Interviewer: What is the target, and where does the binder sit?

Designer: It is a bacterial replication protein, possibly just one domain. The site is largely helical, with some adjoining loops, and a 64-residue minibinder lies against it using its first and third helices. All structures and binding effects here are computed predictions, not laboratory measurements.

Interviewer: The target sequence is MNALLMAMCFYYDPLSNKVLRSLREIALECGLATKSLSGEVSITRAIRALESLEKDFEFVACSSDCYSTAEIFFTPKLFEFLGVFPLSLSEARLKCLAAKNSGRESAADII

The starting binder is HLPPPTEAELTQALREFEAAKEALWSGDLRDKPGIVARLRRLARRHPGAMGRIINKLIRLIEAQ

Each candidate is compared with the incumbent, the best design so far. What does the binder substitution L14F do?

Designer: Predicted affinity increases greatly. In helix 1, leucine touches the target's L5 and M6. Phenylalanine keeps those and also reaches N2, F81 and L82, so its larger ring probably fills a mostly hydrophobic space better. This candidate becomes the incumbent.

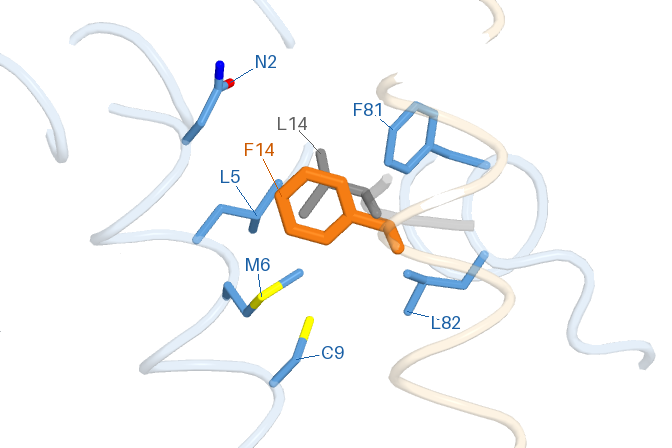
L14F near target N2, L5, M6, C9, F81 and L82, with the old side chain gray, the new one orange and target residues blue. The close-ups each come from a single predicted structure, whose polar contacts are dashed; the text goes by what most predictions agree on, which may be fewer bonds.

Interviewer: And L10K, a turn earlier?

Designer: It is predicted to impair binding severely. Leucine rests against the target's N2, whereas the lysine candidate has no reliable placement on the target. A positive charge may be unwelcome there. Leucine stays.

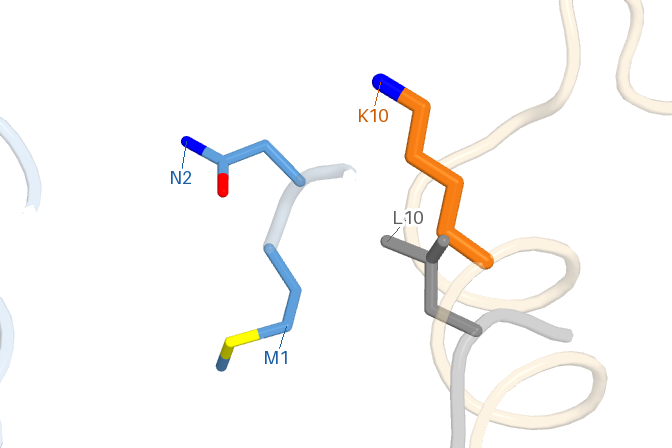
L10K beside target M1 and N2.

Interviewer: What happens with E18M?

Designer: The modelled interaction gets much stronger. The incumbent's glutamate touches the target's V84, while methionine also meets C9 and L82. A flexible, uncharged chain likely suits this greasy patch better than a carboxylate. The binder's E22 now reaches V84 too. M18 joins F14 in the incumbent.

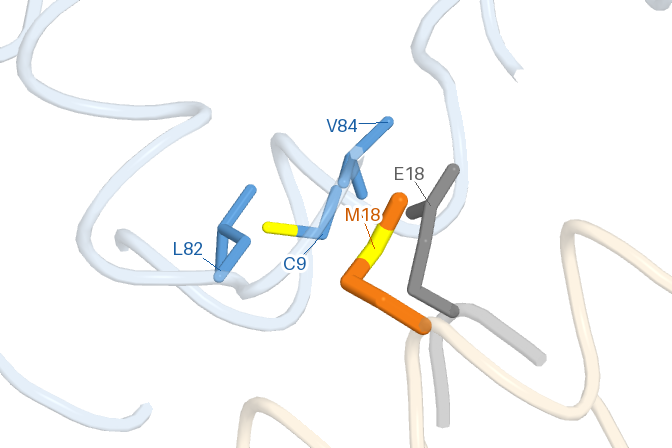
E18M with target C9, L82 and V84.

Interviewer: How does F17M fare?

Designer: Predicted affinity decreases sharply, so F17 remains. Both side chains touch the target's M6, C9 and F10, so those contacts don't explain the drop. Nearby, the binder's F14 loses target N2 and F81, hinting that the rigid ring helps seat helix 1.

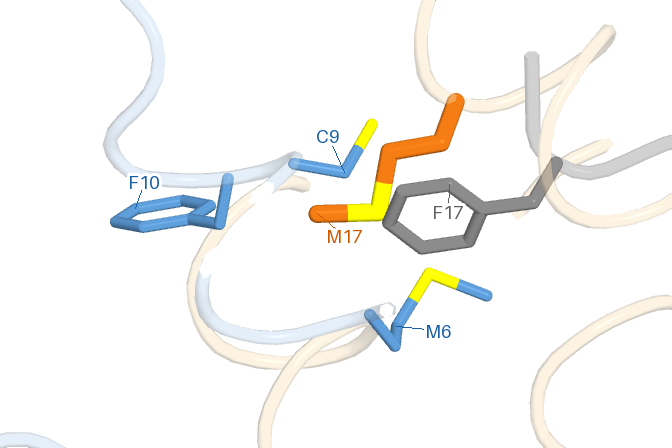
F17M with target M6, C9 and F10.

Interviewer: What about E22A?

Designer: The modelled interaction gets weaker. Glutamate lies against the target's V84, but alanine, presumably too short, makes no lasting contact. The incumbent stands.

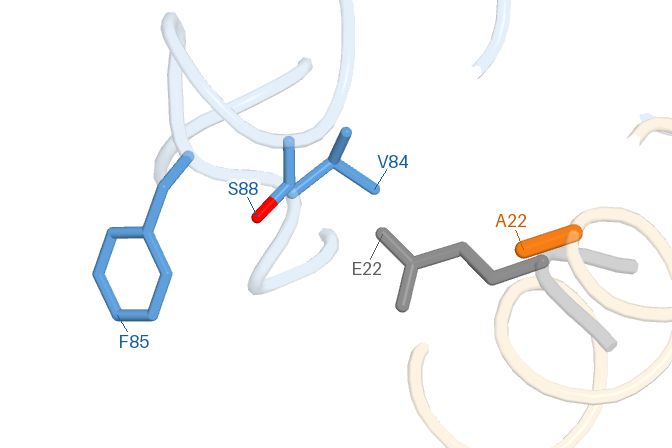
E22A near target V84, F85 and S88.

Interviewer: And T11I?

Designer: Predicted affinity is essentially unchanged. Threonine and isoleucine both lean on the target's F81, and the extra hydrophobicity brings no evident benefit. T11 is retained.

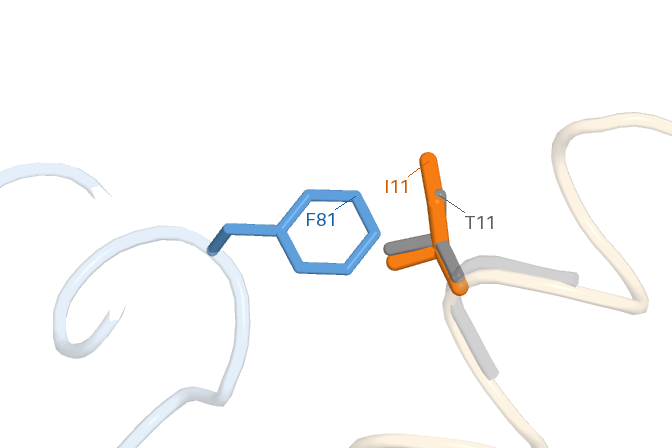
T11I beside target F81.

Interviewer: What does L10Q do?

Designer: The modelled interaction stays about as strong. Glutamine replaces leucine's packing against the target's N2 with a hydrogen bond to it. Since a neutral polar group is tolerated, lysine's trouble plausibly comes from its charge. The incumbent keeps leucine.

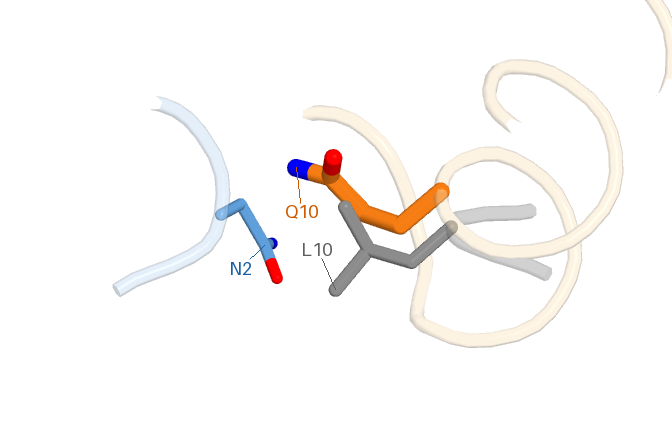
L10Q beside target N2.

Interviewer: How about S26A?

Designer: It is predicted to leave binding much as it is. Serine and alanine each only graze the target's K95, so the hydroxyl seems to contribute little. The substitution is not adopted.

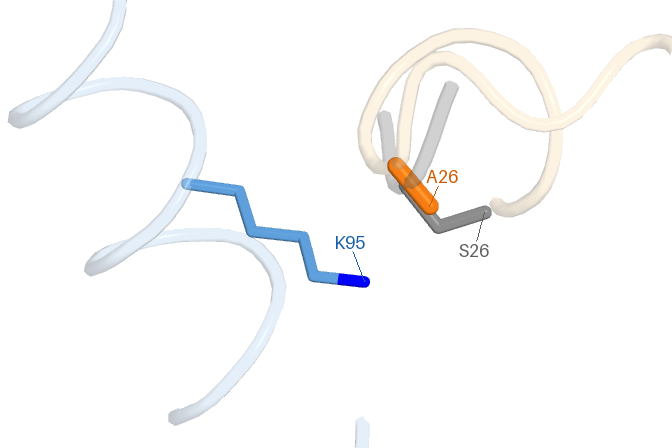
S26A near target K95.

Interviewer: And E22V?

Designer: This is predicted to improve binding. Like glutamate, valine contacts the target's V84, but it offers a wholly nonpolar surface. Together with the alanine result, that suggests the position needs enough bulk to reach V84, preferably hydrophobic. The incumbent now carries F14, M18 and V22.

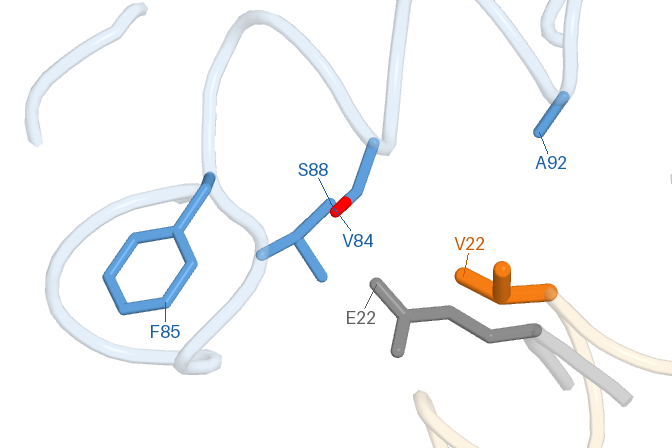
E22V near target V84, F85, S88 and A92.

Interviewer: Over in helix 3, what does I53K do?

Designer: The modelled interaction gets far weaker. Isoleucine nestles against the target's M6, A7 and F10, and with lysine the binder's position becomes uncertain. Burying a charge among those nonpolar side chains is probably costly. I53 stays.

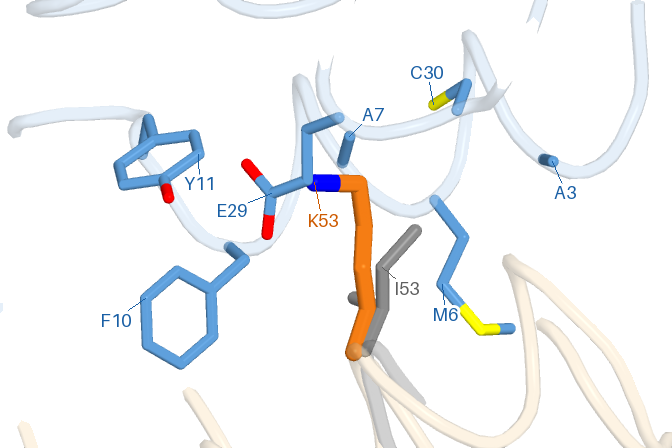
I53K, overlaid on the earlier design's pose, with target A3, M6, A7, F10, Y11, E29 and C30.

Interviewer: And L57N, a turn further along?

Designer: Predicted affinity decreases steeply. Asparagine still touches the target's F10, as leucine does, but a small polar amide is likely a poor partner for that ring. The binder's R15 and R52 also lose hydrogen bonds to the target backbone at E80 and E29, respectively. Leucine is kept.

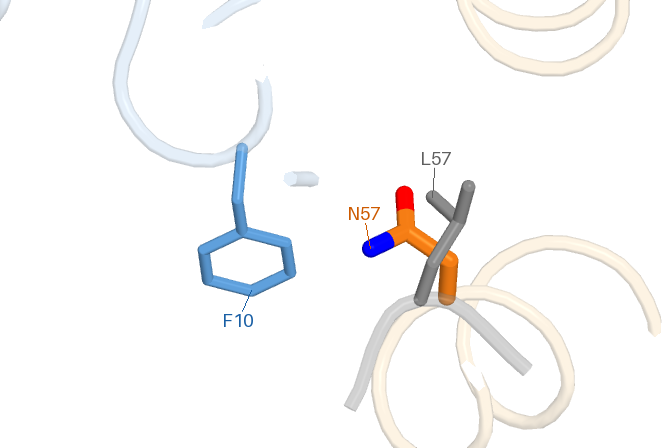
L57N beside target F10.

Interviewer: Back in helix 1, what about M18R?

Designer: It is predicted to impair binding heavily. Methionine spans the target's C9, L82 and V84, while arginine retains only V84, and the binder's V22 loses its contact there. Glutamate and arginine both trail methionine, so this patch appears to disfavor either charge. M18 remains.

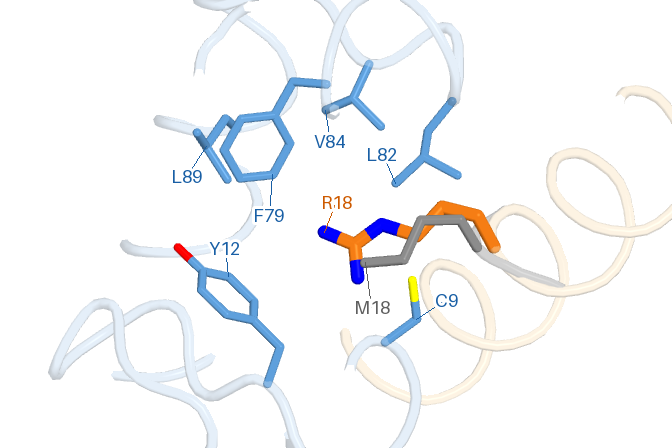
M18R among target C9, Y12, F79, L82, V84 and L89.

Interviewer: What comes of A13P?

Designer: The modelled interaction gets weaker. Either residue merely brushes the target's M6, but the binder's L10 loses touch with target N2. Proline lacks the backbone hydrogen that a helix needs, so it may distort helix 1. Alanine stays.

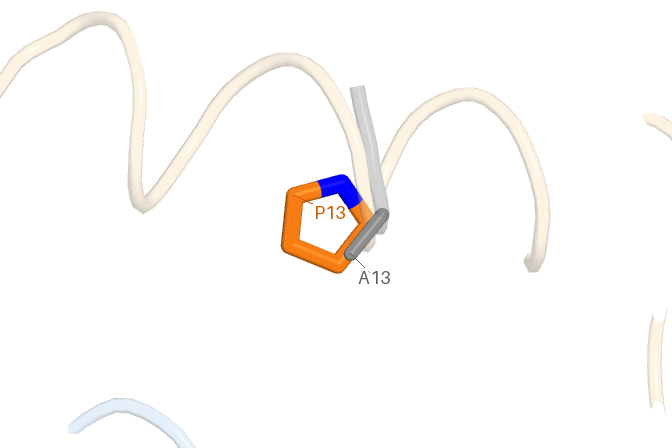
A13P, with no target residue close enough to be drawn.

Interviewer: And F17I?

Designer: Predicted affinity decreases. Isoleucine holds on to the target's M6 but gives up phenylalanine's contacts with C9 and F10. Methionine falls short too, so hydrophobicity alone seems insufficient, and the ring's shape probably matters. The incumbent keeps F17.

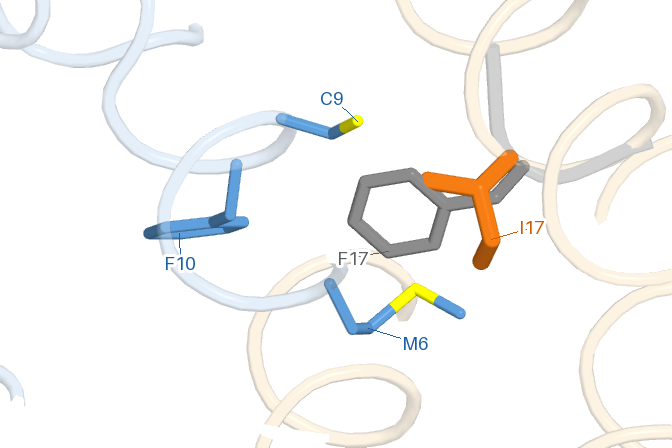
F17I with target M6, C9 and F10.

Interviewer: What does R52D do in helix 3?

Designer: Predicted affinity holds roughly level. Arginine hydrogen-bonds to the backbone of the target's E29, whereas aspartate has no consistent contact. That bond looks dispensable, perhaps because water can take its place. The incumbent is unchanged.

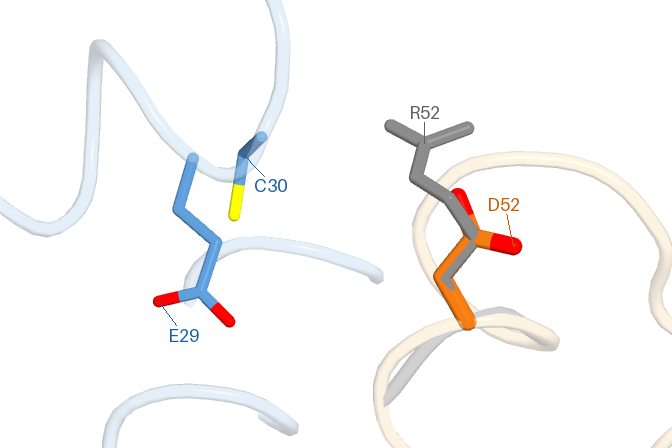
R52D near target E29 and C30.

Interviewer: And F14I?

Designer: It is predicted to impair binding. Isoleucine keeps the target's N2, L5 and L82 but loses M6 and F81, and the binder's M18 slips off target V84. Like leucine, it seems too small to span what the ring covers. F14 stays.

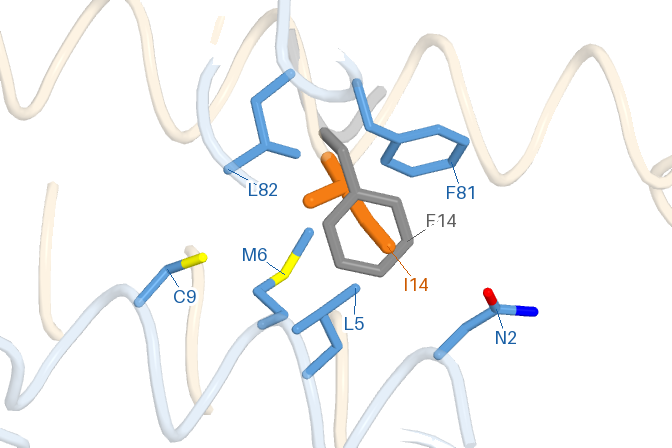
F14I among target N2, L5, M6, C9, F81 and L82.

Interviewer: Which design comes out best overall?

Designer: The one combining L14F, E18M and E22V. Its predicted affinity is far higher than the starting binder's, and its interface is modelled with confidence. Its sequence is HLPPPTEAELTQAFREFMAAKVALWSGDLRDKPGIVARLRRLARRHPGAMGRIINKLIRLIEAQ

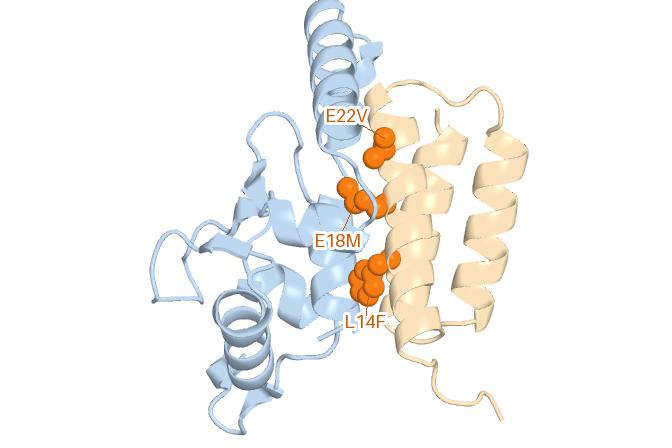
The whole final complex, with the target pale blue, the binder pale orange and the side chains that differ from the start as orange spheres.

Interviewer: So what does this target want from a binder?

Designer: The predictions favor a continuous hydrophobic face. On helix 1, that means phenylalanine at 14, bridging the target's L5 and M6 to F81 and L82, and another at 17, against M6, C9 and F10. Methionine suits 18, over the target's C9, L82 and V84, and valine suits 22, beside V84. On helix 3, they favor nonpolar I53 and L57 around the target's F10.

Binder positions 11, 26 and 52 tolerate the alternatives tried, and 10 accepts glutamine. Other modelled contacts, such as the binder's W25 against target Y12, P14 and A92, or its K56 salt bridge to target E29, are not varied, so their importance is unknown.

The predictions argue against charge at binder positions 18 and 53, lysine at 10, asparagine at 57, proline at 13, shrinking 22 to alanine, and trading either phenylalanine for an aliphatic side chain.